Researcher: The target is UPF0102 protein A2382_02070, from the Microgenomates group: MKKKNLTTGKLGEEIAEKFLKSKNYQIIDKNWGNKFGEIDLICRKNNIYVFVEVKTKVGDYFGTPENMFDQRKLFKVKKMANAYLTKHGLINTQSRIDVVAITLDRNRNTQNINHYEAVY

The starting antibody Fv, numbered sequentially along each chain, is: VH: QVQLVESGGGVVQPGRSLRLSCAASGFTFSDYDMHWVRQAPGKGLEWVALITRSGDKKYYADSVKGRFTISRDNSKNTVYLQVNTLRAEDTALYYCAREANYEDSDEYFYFAYWGQGTLVTVSS VL: QSVLTQPPSVSAAPGQMVTISCSGSSSNIGFLAASWYQHLPGTAPKLLIYDNDERPSGIPDRFSGSKSGTSVTLGITGLQTGDEADYYCGTGDIILERAVFGGGTKLTVL

A model of the two together, with the target as the first chain:
């Protein structure tokens, strides 16, 4: 798979999608939303809807908890998740917000993947 | 200096069409989402349309959806509004506006830069 | 019919103060930051406040903004005759997928 035409963020989303598939998550949608708000990945596992925020950095960027759990961004993801569930008639369905943190080396190869469940 | 200059307005009969243009200068045009906002005589500001910086997404007010088309040419630093099937209620001064650009956030939503407007009068 | 609701007019004497309210919903002001614009006839709208309460360079500090829940408020103190204008609040709306403006408030300085 060529990587030279993707932004760091788009590459991280592809990596996160493949990682989640390998963990038996069903990918429902990607980049759902509009100009005013967007969810990186929407998944389902064990009858739970999982809304995923993907974080992608090069090197040792994820050394501080503040960089991994930006509460303002997670709050927006939560609001977008509620909009998704409402639009699809799923308001009584169990759901959670996850973060997948991707660390790339300087050659844009995956160094690490951390999956944090139910972070909001 | 950021400048936005609209053109292409005029007096037309109902059912006719115009193409409005907004020439941009003084900034990296391809980094910014661009908007059209209009004001009918005696009325308030009405947002009309936006086009994202890459041109891949376009959004319209319900009042113009299906009749107006926004587009951009980043090589010419110009945003366009094709206004078709004009009605009397489309009579307005049409402004071009530049949305603020923040890399990691869509929570900042404002227009610091506006053109002077181009007048469209739909008269029978 | 505006998505954002403003009073149609306000007035006060020179030197006094006024506030202009703008009421929205969780899909607009409750989700995104709001801005305020001054609009004088024959000119382009002018940004007064962005990010709910920030002033651009060149806007005097007698203009202020605040946000509470799904509403924002523009405050103007030390009114001058040159402040007589229309004032608009604006933001985006995640559900309607568009920018939205209030209906505008005409300020008269008497």
């Amino acid at each position: 798979m060529k990587k030279k035409n993707l932004t760091t963020g788009k590459l991280g989303e592809e990596i996160a999608e493949k990682f989640l598939k390998s963990k038996n998550y069903q990918i429902i949608d990607k980049n759902w939303g509009n100009k005013f708000g967007e969810i990186d990945l929407i998944c389902r596992k064990n009858n739970i809807y999982v809304f995923v925020e993907v974080k992608t950095k090069v090197g040792d960027y994820f050394g501080t908890p503040e960089n991994m759990f930006d509460q303002r961004k997670l709050f927006k993801v939560k609001k977008m998740a509620n909009a998704y569930l409402t639009k699809h008639g799923l308001i009584n369905t169990q759901s959670r917000i996850d973060v997948v943190a991707i660390t790339l080396d300087r050659n844009r190869n995956t160094q690490n993947i951390n999956h944090y469940e139910a972070v909001y | 200096q950021v400048q936005l200059v609209e053109s292409g307005g005029g007096v037309v009969q109902p059912g006719r069409s115009l193409r409005l243009s907004c020439a941009a200068s003084g900034f990296t045009f391809s980094d910014y989402d661009m908007h059209w906002v209009r004001q009918a005589p005696g009325k308030g500001l009405e947002w009309v349309a936006l086009i994202t910086r890459s041109g891949d997404k376009k959004y319209y007010a319900d009042s113009v959806k299906g009749r107006f088309t926004i587009s951009r040419d980043n090589s010419k630093n110009t945003v366009y509004l094709q206004v078709n099937t004009l009605r009397a209620e489309d009579t307005a001064l049409y402004y071009c506006a530049r949305e603020a650009n923040y890399e990691d956030s869509d929570e900042y939503f404002y227009f610091a830069y506006w053109g002077q407007g181009t007048l469209v009068t739909v008269s029978s | 019919q505006s998505v954002l609701t403003q009073p149609p007019s306000v007035s006060a004497a020179p030197g006094q103060m006024v506030t202009i309210s703008c009421s929205g919903s969780s899909s607009n002001i409750g989700f995104l930051a709001a801005s305020w614009y001054q609009h004088l006839p024959g000119t382009a709208p002018k940004l007064l406040i962005y990010d709910n309460d920030e002033r651009p360079s060149g806007i005097p500090d007698r203009f202020s903004g605040s946000k509470s829940g799904t509403s924002v408020t523009l405050g103007i103190t030390g009114l001058q005759t040159g402040d007589e204008a229309d004032y608009y609040c604006g933001t985006g709306d995640i559900i309607l997928e568009r920018a939205v403006f209030g209906g505008g408030t005409k300020l008269t300085v008497l």

Modeller: Every structure and outcome here comes from prediction, with no binding measured.

Researcher: The first step combines heavy Glu107Asp and light Gly92Lys. Does this bind more poorly than the starting baseline, or more strongly?

Modeller: More poorly, by prediction. Heavy Glu107 forms a salt bridge with target Arg72, and light Gly92 grazes target Phe36. The variant cannot be placed reliably, so its contacts are unknown, and neither mutation can be singled out.

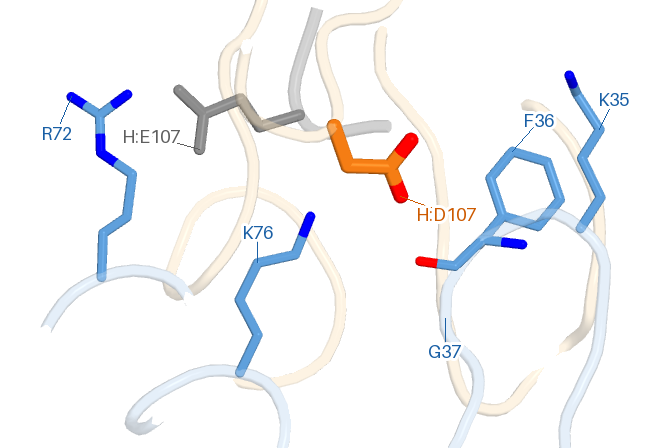
Heavy Glu107Asp is overlaid on the baseline pose, with the old side chain gray, the new one orange, and target residues including Arg72 and Lys76 blue. Each close-up shows one of several predicted models, with close polar atoms joined by dashes; some don't hold up in repeat predictions, and the text doesn't count them.

Researcher: Classify heavy Asp33Ile with heavy Glu107Ile as affinity-enhancing, affinity-reducing or neutral.

Modeller: Strongly affinity-reducing, as modelled. Isoleucine cannot replace either salt bridge, heavy Asp33 to target Lys35 or heavy Glu107 to target Arg72. Lost charge pairing is a plausible cause, though no dependable pose emerges.

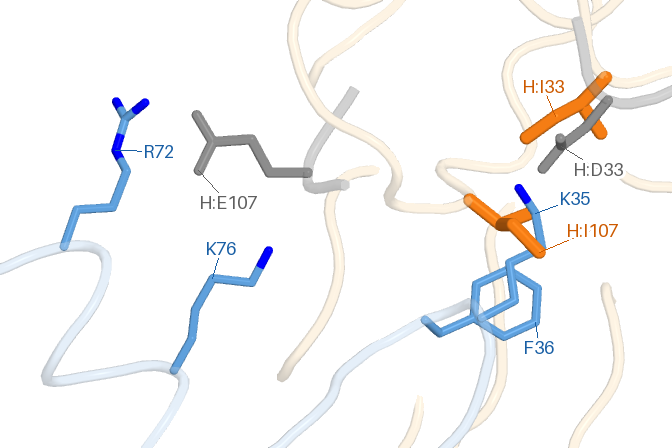
Heavy Asp33Ile and Glu107Ile are overlaid on the baseline pose near target Lys35 and Arg72.

Researcher: Is heavy Leu50Trp a weaker or stronger partner?

Modeller: Weaker, the prediction suggests. Leucine rests against target Lys35 and Phe36. Its size may suit that space better than a bulky indole, but the variant's placement is uncertain.

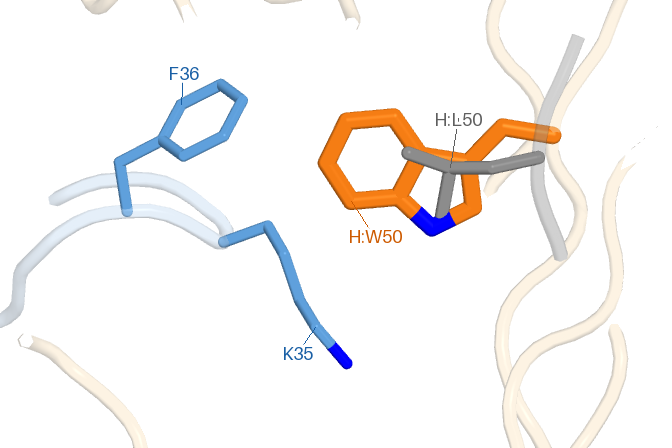
Heavy Leu50Trp appears beside target Lys35 and Phe36.

Researcher: I'm deciding whether to order heavy Glu107Tyr. Does it bind better or worse?

Modeller: Neither; predicted binding is about the same, so the baseline stays. The salt bridge to target Arg72 disappears, and tyrosine finds no lasting contact. That bridge seems dispensable, which casts suspicion on the mutations accompanying the earlier heavy Glu107 replacements.

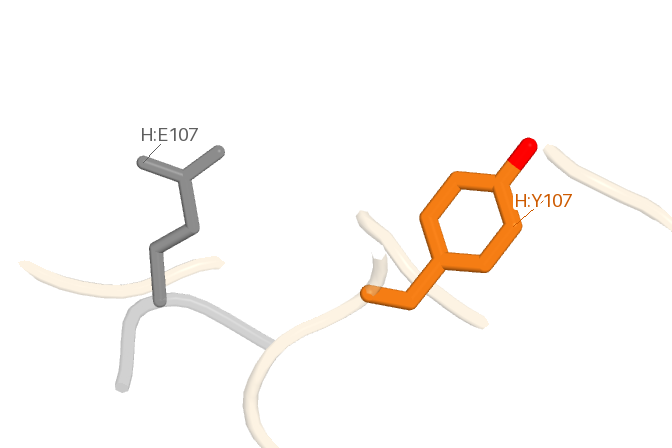
Heavy Glu107Tyr is shown in the variant's pose, with no target residue close enough to draw.

Researcher: Does light Gly92Leu push affinity up or down?

Modeller: Down, by prediction. Glycine only brushes target Phe36, and the leucine variant has no trustworthy pose. There may be too little room for a large side chain here in light CDR3.

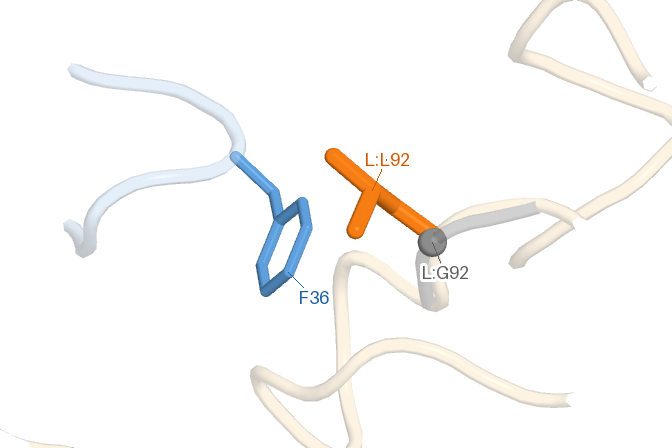
Light Gly92Leu is overlaid on the baseline pose beside target Phe36.

Researcher: A colleague asks whether heavy Leu50Ser, Tyr59Arg and Asp106Glu together change binding. Your opinion?

Modeller: They are predicted to weaken it. In the baseline, heavy Leu50 lies against target Lys35 and Phe36, heavy Tyr59 contacts target Asn34 and Lys35 and hydrogen-bonds to the latter's backbone, and heavy Asp106 pairs with target Lys76. Disturbed packing around that Lys35 could be responsible, but the new contacts are unresolved.

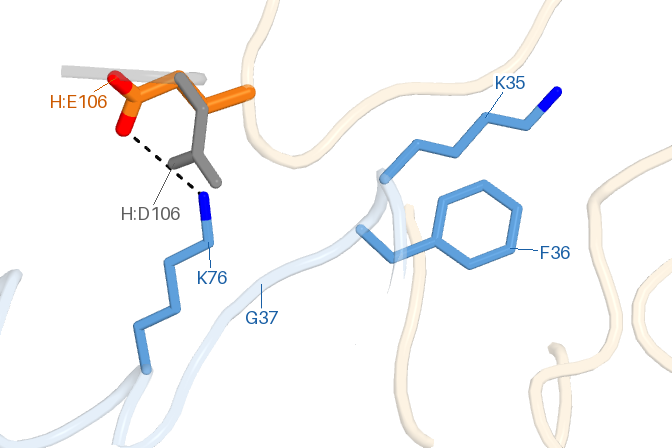
Heavy Asp106Glu appears with target Lys35, Phe36, Gly37 and Lys76.

Researcher: How would you classify heavy Glu107Thr and Tyr108Phe with light Gly92Ala?

Modeller: Neutral in the prediction, so they are not kept. Threonine reduces the salt bridge with target Arg72 to a glancing touch, and phenylalanine loses tyrosine's faint contact with that arginine. The small alanine settles against target Phe36, while light Leu32 loses its contact there, so gains and losses may cancel.

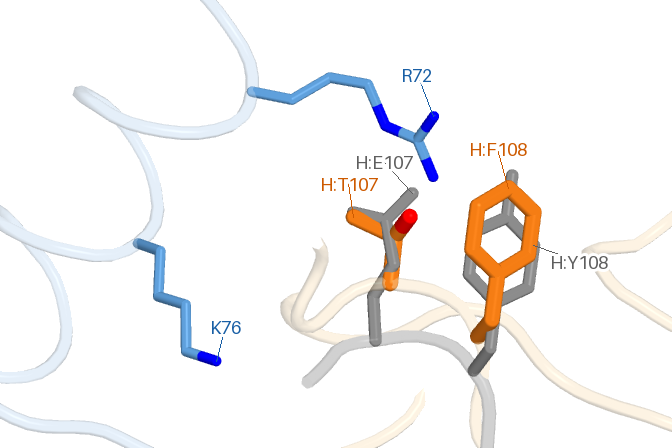
Heavy Glu107Thr and Tyr108Phe appear with target Arg72 and Lys76.

Researcher: Do light Ile94Phe, Arg98Gln and Ala99Val make a weaker or stronger partner?

Modeller: Stronger, as modelled, and this becomes the baseline. Light Phe94 keeps isoleucine's backbone hydrogen bond to target Asn34 and its packing against target Phe36, Gly37 and Met80, and adds packing against target Trp32 and Asn34. Valine presses on target Phe36, which alanine hardly reached, while light position 98 stays marginal.

Fuller nonpolar contact may outweigh losing the heavy Asp106 and Glu107 salt bridges and light Glu97's hydrogen bond to target Asn34, though no single mutation can take the credit.

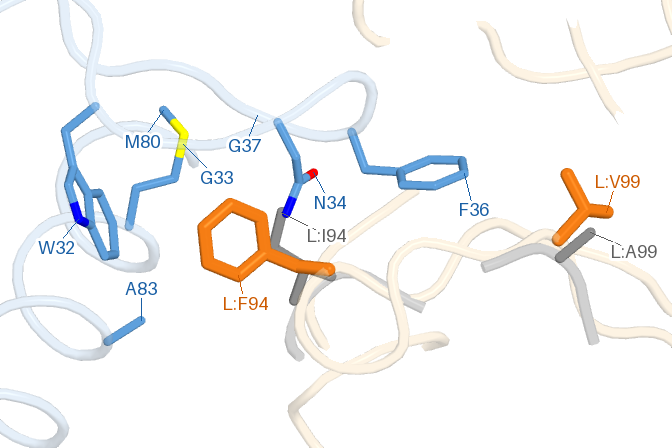
Light Ile94Phe and Ala99Val appear with target Trp32, Asn34, Phe36 and Met80.

Researcher: If I order light Ile95Trp, should I expect better or worse binding?

Modeller: Better, by prediction, and it joins the baseline. Isoleucine has no consistent contact, whereas tryptophan reaches Ala83 and Lys87 on a target helix. Its broad ring probably covers the alanine methyl and the lysine's hydrocarbon stem. Elsewhere, heavy Asp106 regains its bridge to target Lys76, and light Phe31 loses contact with target Gly37.

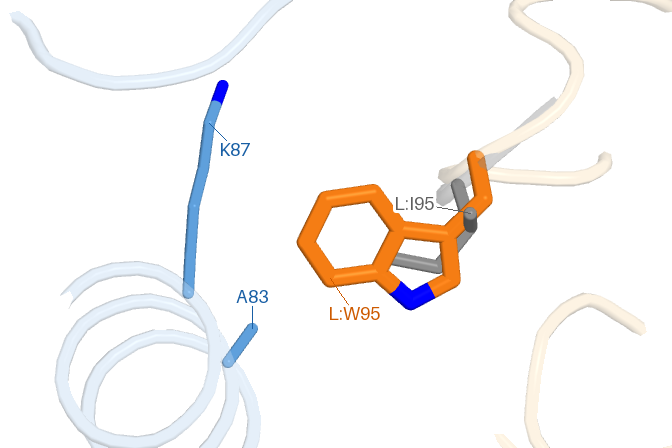
Light Ile95Trp appears beside target Ala83 and Lys87.

Researcher: Do heavy Asp106Ile and Tyr108Pro move affinity up or down?

Modeller: Up, as computed, and both carry forward. Aspartate's salt bridges with target Lys73 and Lys76 give way to isoleucine packing against those lysines and target Arg72. Proline makes no regular contact where tyrosine skimmed that arginine.

Heavy Glu107 now bridges to target Lys76 and Lys79, and heavy Phe109 reaches target Lys35, although light Phe31 leaves target Lys76 and light Asp51 loses a bridge to target Arg72. The pair may seat heavy CDR3 better, but their contributions cannot be separated.

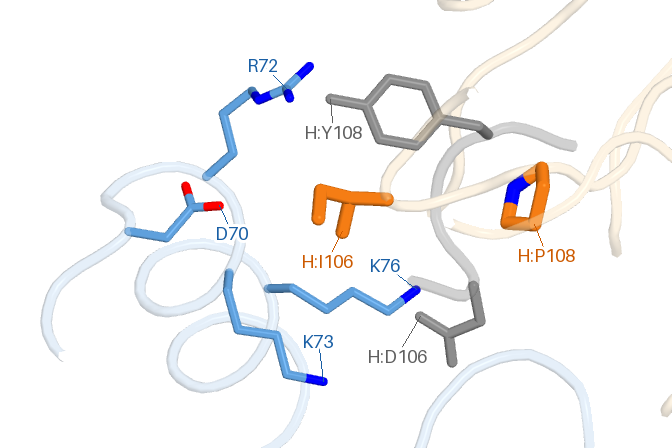
Heavy Asp106Ile and Tyr108Pro are shown in the variant's pose with target Arg72, Lys73 and Lys76.

Researcher: My colleague wonders how heavy Asp33Gln with light Phe94Ser compares with the baseline. What do you think?

Modeller: It is predicted to bind far more poorly, with no reliable pose. Glutamine lacks the charge that pairs with target Lys35, and serine lacks the ring that covers target Trp32, Phe36, Met80 and their neighbours. Either loss, or both, could be responsible.

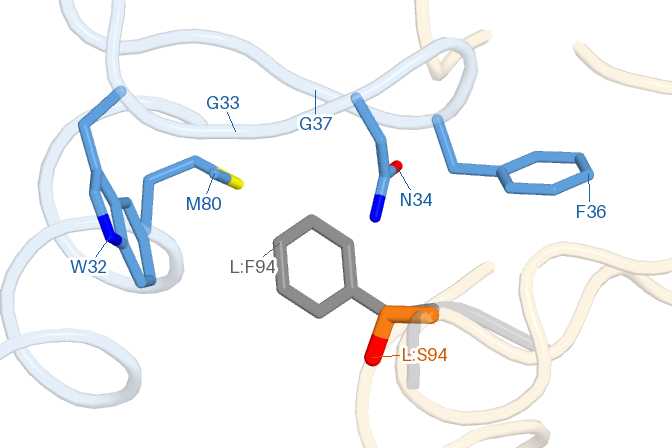
Light Phe94Ser is overlaid on the baseline pose near target Trp32, Asn34, Phe36 and Met80.

Researcher: Is light Gln98Met affinity-enhancing, affinity-reducing or neutral?

Modeller: Neutral, as modelled, so glutamine stays. Both residues only skim target Phe36, suggesting that this position contributes little.

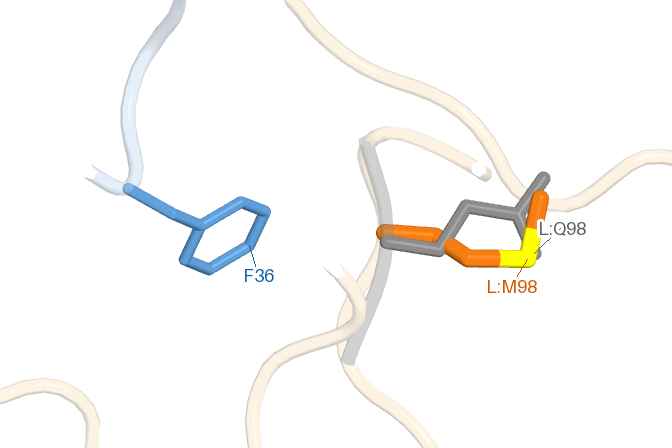
Light Gln98Met appears near target Phe36.

Researcher: With heavy Ile106Lys, heavy Phe109Tyr and light Glu97Lys, is the antibody a weaker or stronger partner?

Modeller: Much weaker, by prediction. Heavy Lys106 keeps contact with target Arg72 but trades packing against target Lys73 and Lys76 for a salt bridge to target Asp70. Heavy Tyr109 retains contact with target Lys35 and Phe36, adding hydrogen bonds to the target's Lys35 backbone and Lys76. Light position 97 still meets target Asn34.

These contacts do not explain the drop. Adding positive charge against such a basic surface is one possible cause.

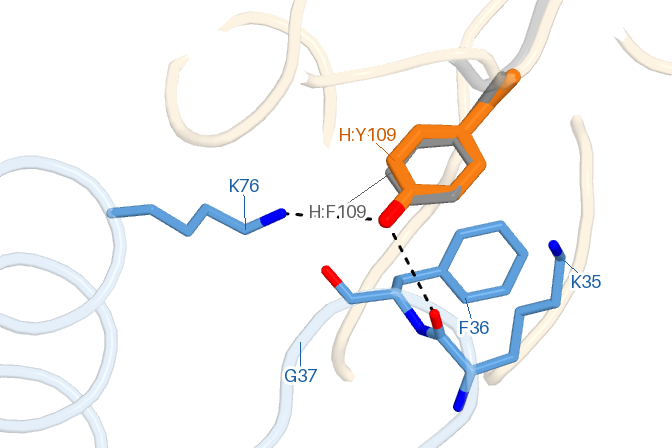
Heavy Phe109Tyr appears with target Lys35, Phe36 and Lys76.

Researcher: I'm considering ordering heavy Glu107Gly. Does it bind better or worse?

Modeller: Worse; predicted binding drops. Glutamate bridges to target Lys76 and Lys79, while glycine scarcely reaches the former. Heavy Ile106 also loses target Arg72, and heavy Phe109 loses target Lys35 and Phe36. Heavy Asp104 gains a bridge to target Lys73 but approaches the like-charged target Glu53, and light Gly30 gains a backbone hydrogen bond to target Lys79.

The once replaceable glutamate seems to matter now that it has different partners, though glycine's flexibility may also unsettle the loop.

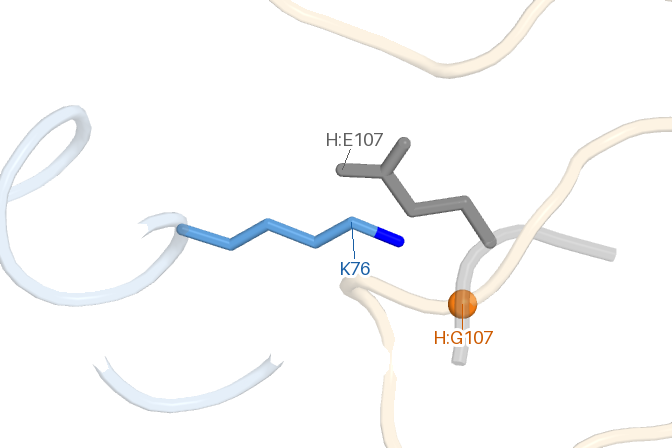
Heavy Glu107Gly is shown in the variant's pose beside target Lys76.

Researcher: Do heavy Phe109Gln, light Gly92Trp and light Glu97Ser push affinity up or down?

Modeller: Sharply down, as computed, and the pose is unresolved. They remove a ring lying against target Lys35 and Phe36, put bulk beside that Phe36, and shorten a side chain touching target Asn34. Crowding would fit the light Gly92Leu result, but lost packing could matter as much.

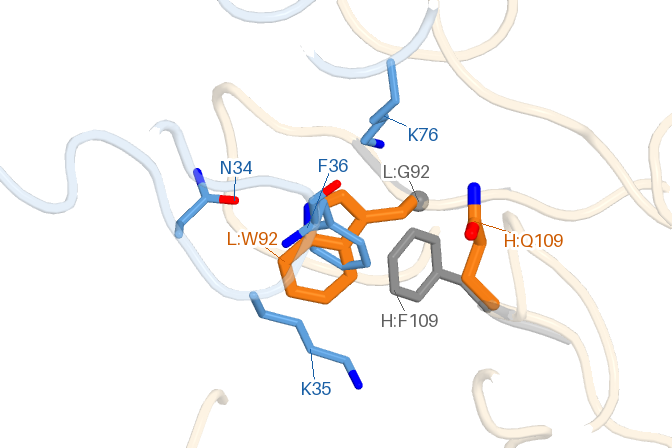
Heavy Phe109Gln and light Gly92Trp are overlaid on the baseline pose near target Asn34, Lys35 and Phe36.

Researcher: My colleague asks about heavy Leu50Trp, Tyr102Gly and Phe109Tyr together. How does binding compare?

Modeller: It is predicted to be poorer. Tryptophan keeps leucine's contact with target Lys35, while glycine loses a faint one. Heavy Tyr109 keeps the ring's packing and adds hydrogen bonds to the backbone of target Lys35 and Phe36. However, heavy Tyr59 loses its hydrogen bond to that backbone, and light Phe94 and Val99 both lose target Phe36. Those losses may outweigh the new bonds, and heavy Leu50Trp is already unfavorable alone in the starting design.

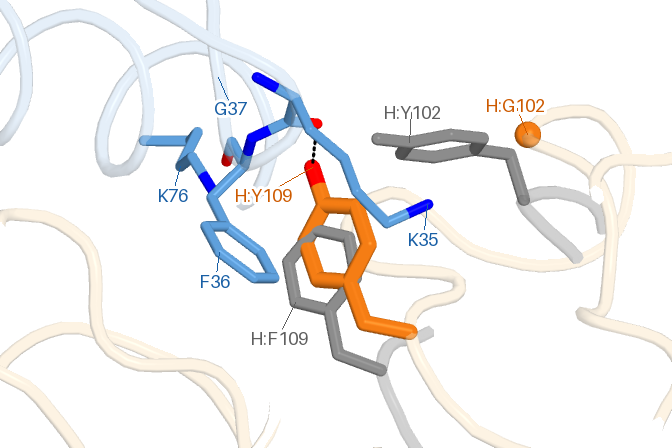
Heavy Phe109Tyr and Tyr102Gly appear with target Lys35, Phe36, Gly37 and Lys76.

Researcher: Which design comes out best overall?

Modeller: The one carrying heavy Asp106Ile and Tyr108Pro with light Ile94Phe, Ile95Trp, Arg98Gln and Ala99Val. It is predicted to bind far better than the start, with a confidently modelled interface: VH: QVQLVESGGGVVQPGRSLRLSCAASGFTFSDYDMHWVRQAPGKGLEWVALITRSGDKKYYADSVKGRFTISRDNSKNTVYLQVNTLRAEDTALYYCAREANYEDSIEPFYFAYWGQGTLVTVSS VL: QSVLTQPPSVSAAPGQMVTISCSGSSSNIGFLAASWYQHLPGTAPKLLIYDNDERPSGIPDRFSGSKSGTSVTLGITGLQTGDEADYYCGTGDFWLEQVVFGGGTKLTVL

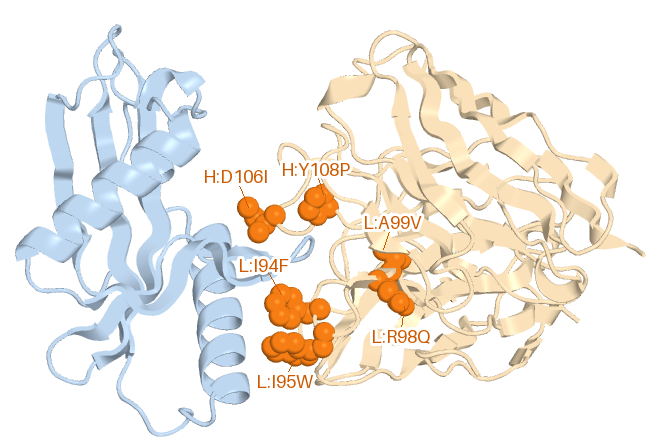
The final complex shows the target in pale blue, the binder in pale orange and the mutated side chains as orange spheres.

Researcher: What does this target want from a binder?

Modeller: The predictions favor enclosing the target's Lys35 and Phe36 loop. The lysine takes acids at heavy 33 and 99, with packing from heavy Leu50, Tyr59 and Phe109. The phenylalanine takes nonpolar neighbours: heavy Phe109 and light Leu32, Phe94 and Val99. Aromatics at light 31, 94 and 95 extend coverage across target Trp32, Met80, Ala83 and Lys87. Along the target's basic helix, the favored arrangement is a hydrophobic residue at heavy 106 and an acid at heavy 107, alongside heavy Pro108.

They disfavor large residues at light 92 and tryptophan at heavy 50. Less certainly, because those mutations come in groups, they also disfavor removing the heavy Asp33 charge, stripping interface aromatics or adding lysines.